# Reading a Nanobody Interface on Cas2, One Mutant at a Time

The surface covered by this binder is a mixed patch made from a helix, a strand and the loop between them. The helix offers leucine and valine alongside arginine, serine and aspartate. The strand offers valine, arginine, tryptophan, tyrosine and proline, and the loop adds isoleucine and histidine. A binder here meets greasy, aromatic and charged groups side by side.

The target is the CRISPR-associated endoribonuclease Cas2 from a Candidatus Competibacteraceae bacterium. Cas2 proteins work with Cas1 when bacteria store fragments of invading DNA.

Target sequence: MRRLWAVCYDIVDDGRRRHVANTLEDHGERVQESVFECYLDAAMLAELRSRLVDLIDIHEDTVRWYPLCSWCTKRVVWAGSVGGTDDPPYFIV

The binder is a nanobody, a single antibody domain that makes most of its contacts through three loops, CDR1, CDR2 and CDR3.

Starting nanobody: QVQLVESGGGLVQPGGSLRLSCAASGIGFIPDLMGWYRQAPGKQRELVARSLSSGSIKYADSVKGRFTISRDNDKSTVYLQMNSLKPEDTAVYYCNIVYFNSRTGSLEGSWGQGTQVTVSS

Structure prediction before any mutation:
Amino acid sequence: MRRLWAVCYDIVDDGRRRHVANTLEDHGERVQESVFECYLDAAMLAELRSRLVDLIDIHEDTVRWYPLCSWCTKRVVWAGSVGGTDDPPYFIV
Amino acid sequence: QVQLVESGGGLVQPGGSLRLSCAASGIGFIPDLMGWYRQAPGKQRELVARSLSSGSIKYADSVKGRFTISRDNDKSTVYLQMNSLKPEDTAVYYCNIVYFNSRTGSLEGSWGQGTQVTVSS
Repeated sequence: MRRLWAVCYDIVDDGRRRHVANTLEDHGERVQESVFECYLDAAMLAELRSRLVDLIDIHEDTVRWYPLCSWCTKRVVWAGSVGGTDDPPYFIV
Repeated sequence: QVQLVESGGGLVQPGGSLRLSCAASGIGFIPDLMGWYRQAPGKQRELVARSLSSGSIKYADSVKGRFTISRDNDKSTVYLQMNSLKPEDTAVYYCNIVYFNSRTGSLEGSWGQGTQVTVSS
């Protein structure tokens, strides 16, 4: 069963950062400079983690995965012109 | 808190064997990566072997056929069997793990303190 994940990263080296971003583009869409939204099931998540552990420097870099439940997904709010509408389809509760 | 305990290093003659082990404590799940790196004097730390939880294994070209990595997920322990040791294998060997912490939602890593392996006659 697939679920929406927010994948956030802070990668120190420019080269590693590019490789991480390119990898995430295969799995989802960039929604902020260092944030992707990826629709993943358990196997896809494990594959993505496997690719990223080989790319990052665990001493310097961080990667965080936030699972979004269907309730939480309906409460995501955005502003501005990037990736959304001016009138979001739901409210923060 | 994650703690790594390395053992098995020492002095050995060329052609000899050593088995390194690294036990990780303080984690309640299977690490995404367990591996061994080494650093010889005047050189940068380099990958020797690593094992992913997927079953994928990678060796440095210089140790293929001589070294074998294995892991015991029940004990959160990784092993490095080093056979046919050569003087150029002399280095400090470091255990490394990478794991996903579901409480923080992040990949986290830890390094051991290192164990000296010396191959000399």

Residues are numbered sequentially along each chain, not by an antibody scheme. Structures and outcomes alike were computed, not measured in an experiment. Each mutant was compared with the running best, and where it carried several swaps, the result belonged to the group. The starting nanobody had no settled predicted position on the target.

## 1. Leu52→Tyr + Ser106→Leu

The interface with the target after Leu52→Tyr (CDR2) + Ser106→Leu (CDR3) was predicted to be plausibly less stable. The running best stayed as it was. One swap replaced an aliphatic side chain with a larger aromatic one, and the other replaced a small polar side chain with a greasy one. Neither the parent nor the mutant settled into a reliable modelled position, so no contact could explain the drop.

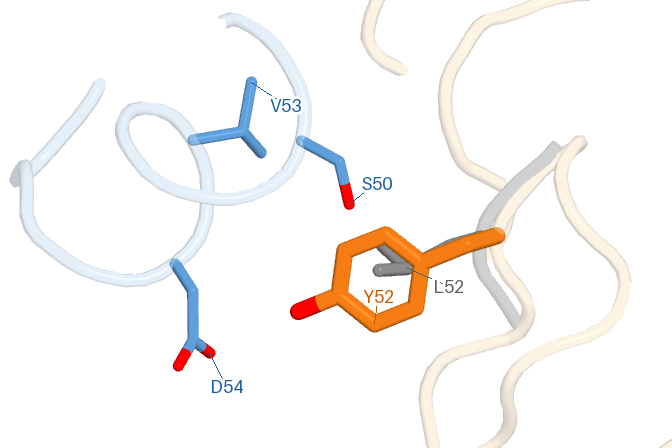
Leu52→Tyr near the target's Ser50, Val53 and Asp54, with the old side chain in gray, the new one in orange and the target's residues in blue. Only one of the repeated predictions is pictured each time, with dashes for its possible hydrogen bonds; the discussion ignores those that don't recur across predictions.

## 2. Asn96→Asp + Val98→Leu + Phe100→Met

Logged: Asn96→Asp + Val98→Leu + Phe100→Met, all in CDR3. Predicted affinity for the target: worsened. The swaps were not kept. The first added a negative charge, the second lengthened an aliphatic side chain, and the third exchanged an aromatic ring for a flexible thioether. Again, neither version had a dependable modelled position, so the contacts offered no reason and no single swap could be blamed.

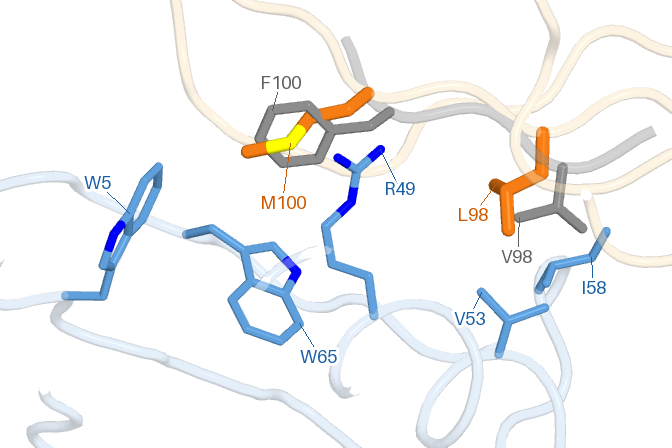
Phe100→Met and Val98→Leu, with the target's Trp5, Arg49, Val53, Ile58 and Trp65.

## 3. Val98→Ile + Gly105→Leu

Engineered into the running best, the Val98→Ile + Gly105→Leu swaps were predicted to tighten binding to the target. Both were carried forward. The parent had no reliable contacts at these CDR3 positions. In the mutant, Ile98 packed against the target's Val53 and Ile58, while Leu105 lay against Tyr66. Residue 105 also formed a backbone-to-backbone hydrogen bond with the target's Trp65, which is not a leucine side-chain effect. The likely gain was added greasy surface facing greasy target residues, though the two swaps were not separated.

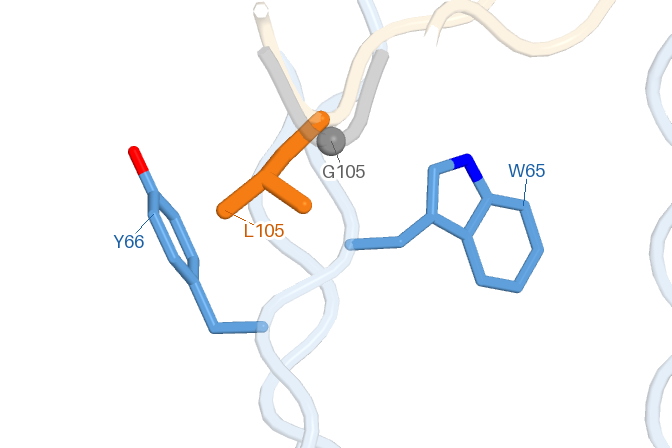
Gly105→Leu beside the target's Trp65 and Tyr66.

## 4. Leu52→Thr + Phe100→Met + Leu107→Phe

The Leu52→Thr + Phe100→Met + Leu107→Phe mutant showed improved predicted binding to the target, and all three swaps joined the running best. In CDR2, Leu52 had packed on the target's Ser50; Thr52 made only light contact with Ser50, Val53 and Asp54. In CDR3, Met100 kept the packing of Phe100 on Arg49 and Trp65.

The broadest change was at 107. Leucine had packed on Val53 alone, whereas phenylalanine reached Arg49, Leu52, Val53, Ile56, Val63 and Trp65, and the backbone hydrogen bond with Val63 remained. Elsewhere, the binder's Asp32 now packed on Val53, and its Ser54 hydrogen-bonded to Ser50. The larger aromatic side chain plausibly helped, but the group shares the credit.

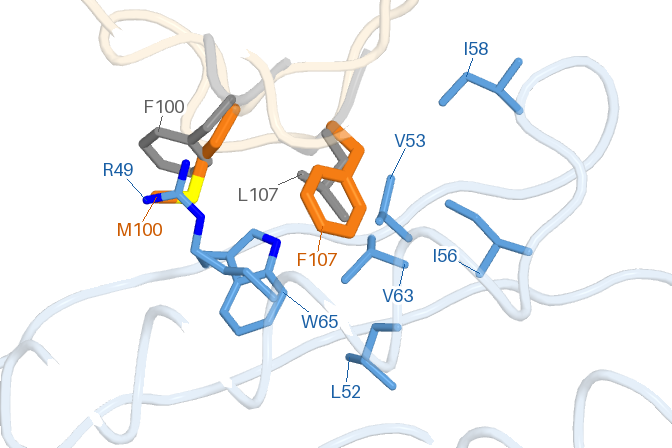
Leu107→Phe and Phe100→Met among the target's Arg49, Leu52, Val53, Ile56, Ile58, Val63 and Trp65.

## 5. Ser56→Ile + Ile98→Ser

The Ser56→Ile + Ile98→Ser mutant was built from the running best. Toward the target, it was predicted to be much the weaker binder, and neither swap was kept. Ser56 in CDR2 had lightly touched the target's Asp54, and Ile98 in CDR3 had packed on Val53 and Ile58. The mutant had no trustworthy modelled position. A likely factor was polarity: serine offers little to the two greasy target residues that Ile98 had covered.

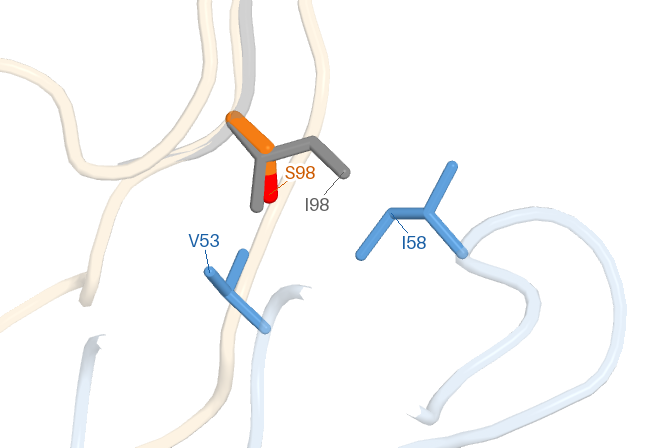
Ile98→Ser, laid onto the earlier design's pose, near the target's Val53 and Ile58.

## 6. Thr52→Tyr + Ile98→Leu + Thr104→Arg

Predicted affinity for the target after Thr52→Tyr + Ile98→Leu + Thr104→Arg: greatly reduced. The running best was unchanged. It had Thr52 lightly touching the target's Ser50, Val53 and Asp54, Ile98 packed on Val53 and Ile58, and the backbone of Thr104 hydrogen-bonded to Arg64. None of these contacts could be placed reliably in the mutant. One possible cause was charge, since the new arginine sat at a position that had faced the target's own Arg64.

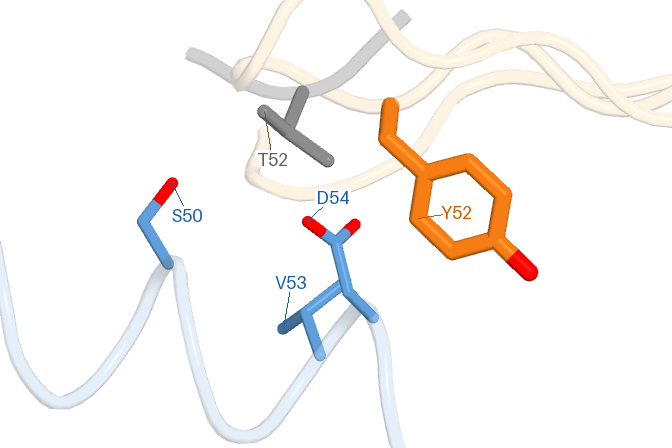
Thr52→Tyr near the target's Ser50, Val53 and Asp54.

## 7. Met100→Phe + Leu105→Gly

The interface with the target after Met100→Phe + Leu105→Gly was predicted to be plausibly far less stable, so the running best kept Met100 and Leu105. Phe100 still packed on the target's Arg49 and Trp65, just as methionine had. Gly105 kept the backbone hydrogen bond with Trp65 but lost the packing on Tyr66, as expected for a residue with no side chain to offer. Phe107 also lost its backbone hydrogen bond with Val63, while the backbone of Ser54 gained one to Ser50. The lost greasy contact at 105 probably contributed.

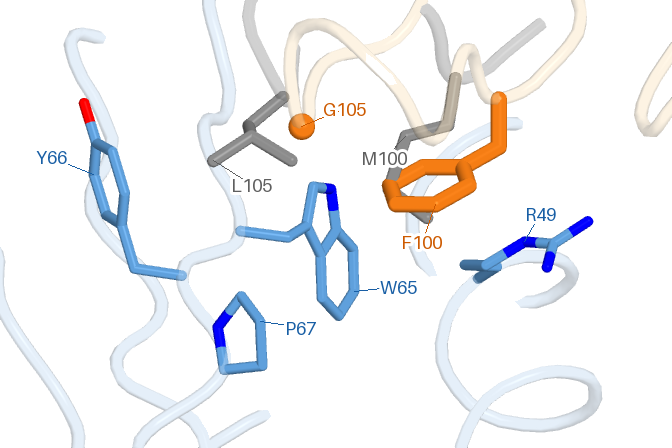
Leu105→Gly and Met100→Phe near the target's Arg49, Trp65, Tyr66 and Pro67.

## 8. Lys58→Ser + Phe107→His

Logged: Lys58→Ser (CDR2) + Phe107→His (CDR3). Predicted affinity for the target: much worsened. Neither swap was kept. Lys58 had formed a salt bridge with the target's Asp54, and Phe107 had packed broadly across Arg49, Leu52, Val53, Ile56, Val63 and Trp65. The mutant had no reliable position. Serine cannot replace lysine's charge, and histidine is more polar than phenylalanine; either loss could have mattered, and the pair does not say which.

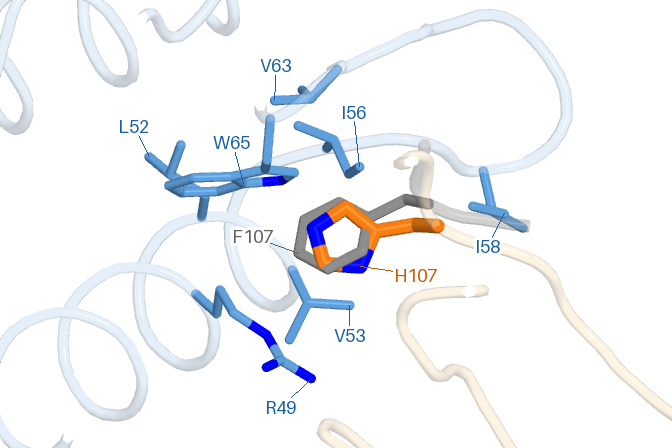
Phe107→His among the target's Arg49, Leu52, Val53, Ile56, Ile58, Val63 and Trp65.

## 9. Arg50→Lys + Leu105→Val

Engineered into the running best, the Arg50→Lys + Leu105→Val swaps were predicted to loosen binding to the target considerably. They were dropped. Lys50 in CDR2 kept the salt bridge that Arg50 had made with the target's Asp54, and its side chain added a hydrogen bond to that residue's backbone. Val105 kept the backbone hydrogen bond with Trp65 but packed on Trp65 instead of Tyr66. With so much preserved, the contacts do not explain so large a fall.

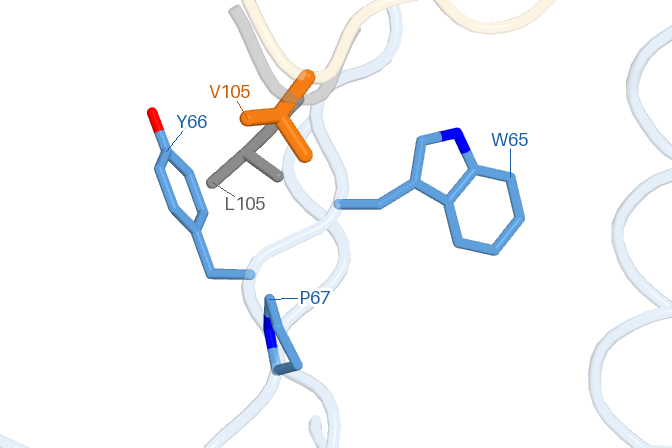
Leu105→Val near the target's Trp65, Tyr66 and Pro67.

## 10. Leu105→Thr + Phe107→Val

The Leu105→Thr + Phe107→Val mutant showed strongly reduced predicted binding to the target, and the running best stood. Leu105 had packed on the target's Tyr66, and Phe107 had covered the wide patch from Arg49 to Trp65. Both had also made backbone hydrogen bonds to the target's strand. No dependable contacts remained at either position. Both new side chains are smaller, and threonine is also more polar, so a loss of greasy coverage is a reasonable inference.

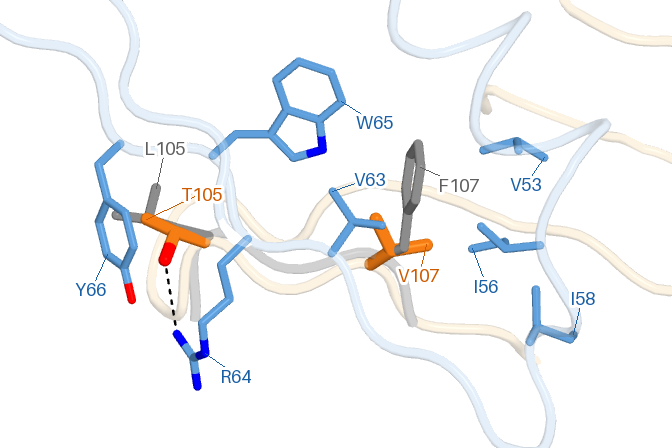
Phe107→Val and Leu105→Thr near the target's Val53, Ile56, Ile58, Val63, Arg64, Trp65 and Tyr66.

## 11. Ile98→Leu + Leu105→Ile

The Ile98→Leu + Leu105→Ile mutant was built from the running best. Toward the target, it was predicted to be by far the weaker binder. Neither swap was retained. Ile98 had packed on the target's Val53 and Ile58, and Leu105 on Tyr66. Leucine and isoleucine have the same atoms in a different branching pattern, so greasiness was essentially unchanged. Side-chain shape may have mattered, but the mutant had no reliable position from which to test that.

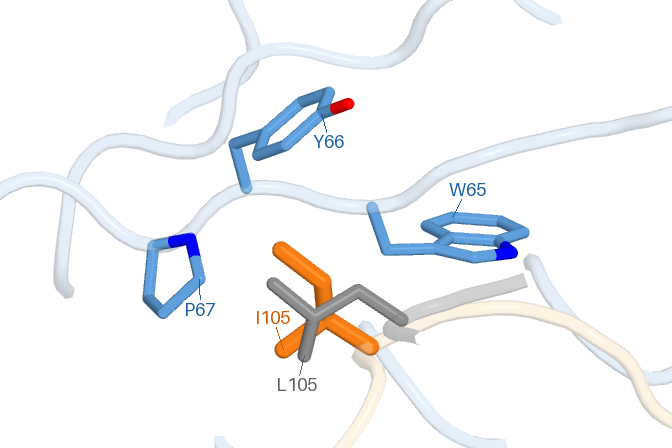
Leu105→Ile near the target's Trp65, Tyr66 and Pro67.

## 12. Leu33→Val + Ser56→Asp

Predicted affinity for the target after Leu33→Val + Ser56→Asp: greatly reduced. The running best retained both original residues. Leu33 in CDR1 had packed on the target's Val53, and Ser56 in CDR2 had lightly touched Asp54. Neither contact could be placed in the mutant. The new aspartate would bring a negative charge towards the target's negative Asp54, a plausible source of repulsion, although the shorter valine may also have cost something.

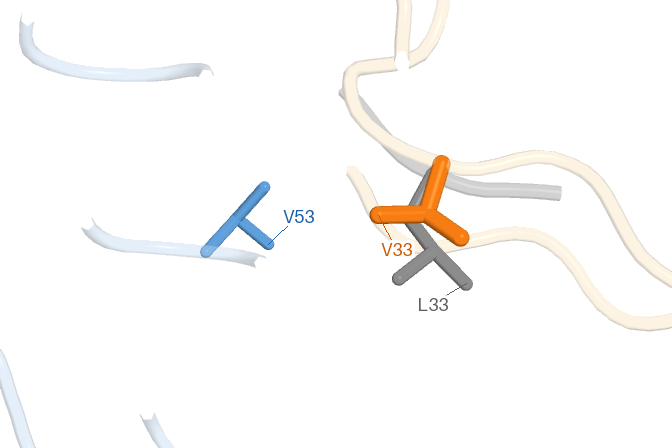
Leu33→Val beside the target's Val53.

## 13. Asp32→Asn + Ser56→Leu

The interface with the target after Asp32→Asn + Ser56→Leu was predicted to be plausibly far less stable, and neither swap went forward. Asp32 in CDR1 had formed a salt bridge with the target's Arg49 while packing on Val53. Ser56 had only brushed Asp54. In the mutant, neither position had a reliable contact. Asparagine is similar in size to aspartate but carries no charge, so losing the attraction to Arg49 probably hurt.

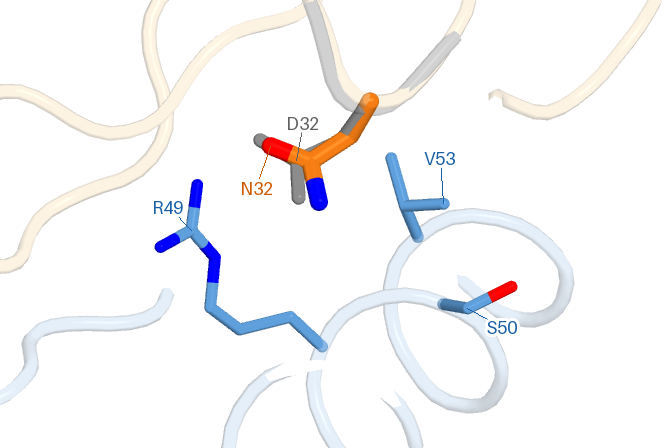
Asp32→Asn, laid onto the earlier design's pose, near the target's Arg49, Ser50 and Val53.

## 14. Arg50→His + Gly109→Ala

Logged: Arg50→His (CDR2) + Gly109→Ala (CDR3). Predicted affinity for the target: improved. Both swaps entered the running best. Arg50 had made a salt bridge with the target's Asp54; His50 made a hydrogen bond to the same residue. Gly109 had only grazed the target's Ile58, whereas Ala109 packed on it. The extra methyl group plausibly added a little greasy contact, but the effect of each swap alone is unknown.

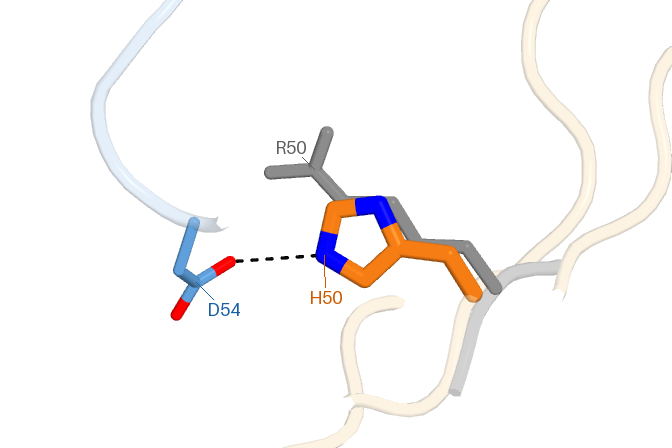
Arg50→His facing the target's Asp54.

## 15. Ile98→Leu + Leu105→Trp

Engineered into the running best, the Ile98→Leu + Leu105→Trp swaps were predicted to loosen binding to the target severely. The running best did not change. Ile98 had packed on the target's Val53 and Ile58, and Leu105 on Tyr66, with a backbone hydrogen bond to Trp65. Neither set of contacts was recovered. Tryptophan is much larger than leucine, so crowding at 105 is possible, but without a reliable position it remains a guess.

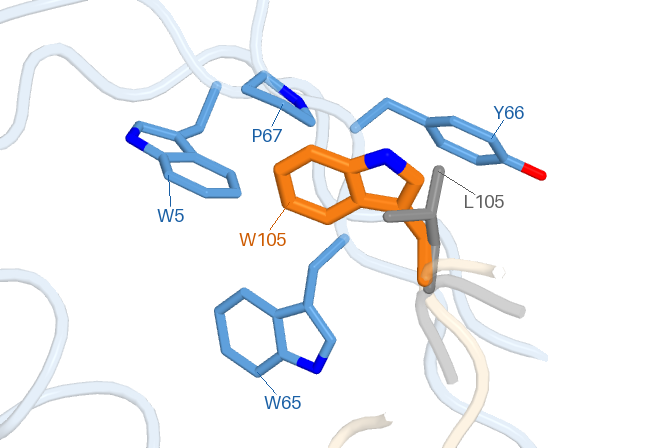
Leu105→Trp, laid onto the earlier design's pose, near the target's Trp5, Trp65, Tyr66 and Pro67.

## 16. Asp32→Glu + Phe107→Leu

The Asp32→Glu + Phe107→Leu mutant showed strongly reduced predicted binding to the target, so Asp32 and Phe107 stayed. Asp32 had paired with the target's Arg49 and packed on Arg49 and Val53. Phe107 had packed on six target residues. Glutamate keeps the negative charge but is longer, and leucine is greasy but lacks the aromatic ring. No contact was reliably placed afterwards. The smaller side chain at 107 plausibly covered less of the patch.

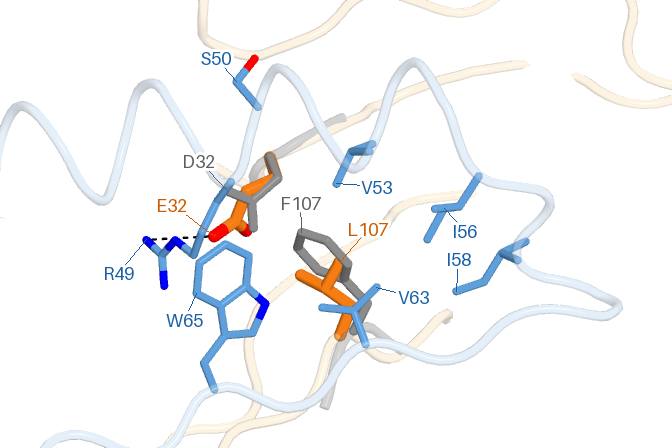
Phe107→Leu and Asp32→Glu near the target's Arg49, Ser50, Val53, Ile56, Ile58, Val63 and Trp65.

## 17. Ser54→Gly + Ser102→Leu

The Ser54→Gly + Ser102→Leu mutant was built from the running best. Toward the target, it was predicted to be neither stronger nor weaker, so the running best kept both serines. Ser54 in CDR2 had hydrogen-bonded to the target's Ser50; Gly54 merely grazed it, and Thr52 lost its own hydrogen bond to Ser50. Residue 102 in CDR3 had no lasting target contact before or after. Those polar contacts with Ser50 may have been worth little, unless Leu102 offset their loss.

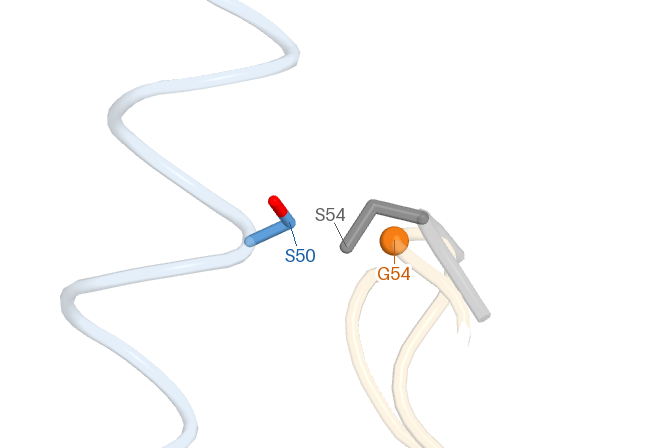
Ser54→Gly beside the target's Ser50.

## 18. Ser54→Arg + Phe107→Tyr

Predicted affinity for the target after Ser54→Arg + Phe107→Tyr: greatly reduced. Neither swap was kept, despite several new contacts. Arg54 formed a salt bridge with the target's Glu47, packed on Ser50 and Arg51, and made a backbone hydrogen bond to Ser50. Tyr107 kept most of the greasy packing, and its side chain hydrogen-bonded to the backbone of Arg49 and Val53. It lost the packing on Arg49 and the backbone hydrogen bond with Val63, while Ala109 lost Ile58. Tyrosine's added polarity may have suited this greasy site poorly.

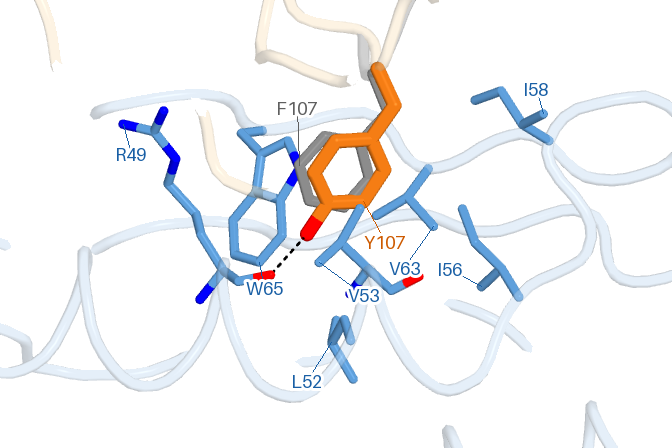
Phe107→Tyr among the target's Arg49, Leu52, Val53, Ile56, Ile58, Val63 and Trp65.

## 19. Ser54→Gly + Asn101→Asp

The interface with the target after Ser54→Gly + Asn101→Asp was predicted to be plausibly more stable, and both swaps were adopted. As when Gly54 was paired with Leu102, the hydrogen bonds from Ser54 and Thr52 to the target's Ser50 disappeared, leaving Gly54 in light contact. Residue 101 in CDR3 had no lasting target contact as either asparagine or aspartate. The listed contacts therefore do not explain the gain, and neither swap can claim it alone.

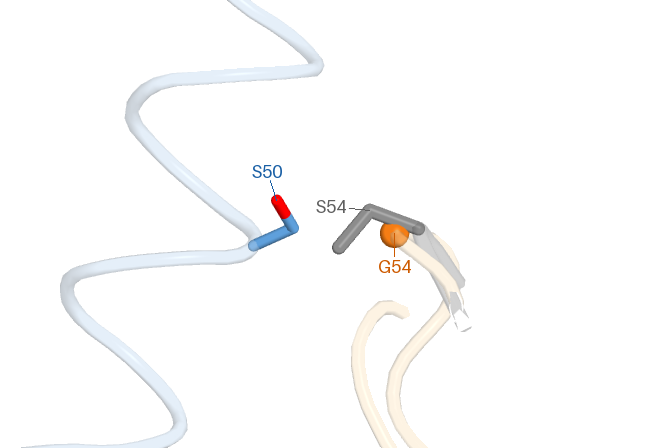
Ser54→Gly beside the target's Ser50.

## The best design and what this target wants

The last mutant was the best overall, and was predicted to be far better than the start, with a well-settled interface.

Best design: QVQLVESGGGLVQPGGSLRLSCAASGIGFIPDLMGWYRQAPGKQRELVAHSTSGGSIKYADSVKGRFTISRDNDKSTVYLQMNSLKPEDTAVYYCNIIYMDSRTLSFEASWGQGTQVTVSS

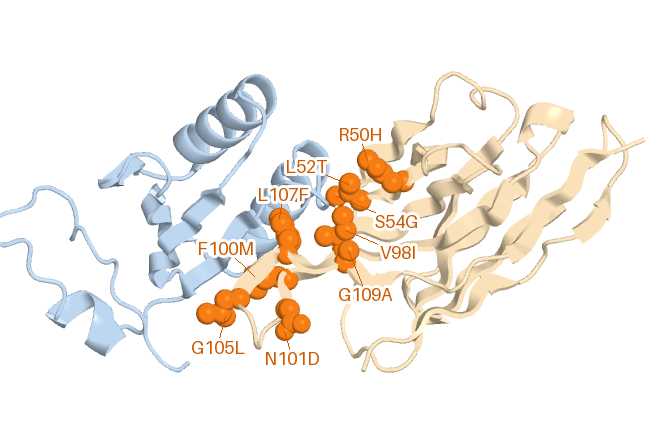
The whole complex, with the target pale blue, the binder pale orange and the side chains that differ from the start shown as orange spheres.

The predictions favor a greasy CDR3 core. Position 107 carried the broadest contact and did best as phenylalanine; mutants with leucine, valine, histidine or tyrosine there all fell, though always alongside another swap. Position 105 favored leucine against the target's Tyr66, and mutants with glycine, threonine, valine, isoleucine or tryptophan did worse. Position 98 favored isoleucine on Val53 and Ile58; serine and, repeatedly, leucine appeared in losing groups. Ala109 adds a small contact with Ile58. At 100, methionine and phenylalanine packed alike, so the preference is unresolved.

Around this core, the predictions favor matched charge and polarity. Asp32 suits the target's Arg49, and neither asparagine nor glutamate held up in its group. His50 and Ser56 hydrogen-bond to Asp54, and replacing Ser56 with isoleucine, leucine or aspartate accompanied large losses. Leu33 should stay greasy and full-sized against Val53. At 52, threonine is the safer choice, since both mutants with tyrosine fell. Glycine at 54 is acceptable.

What to avoid, then, is polar or undersized side chains in the core, a negative charge near Asp54, and an added positive charge near Arg64. Because swaps came in groups, these are leanings rather than rules, and single-swap mutants would be the way to test them.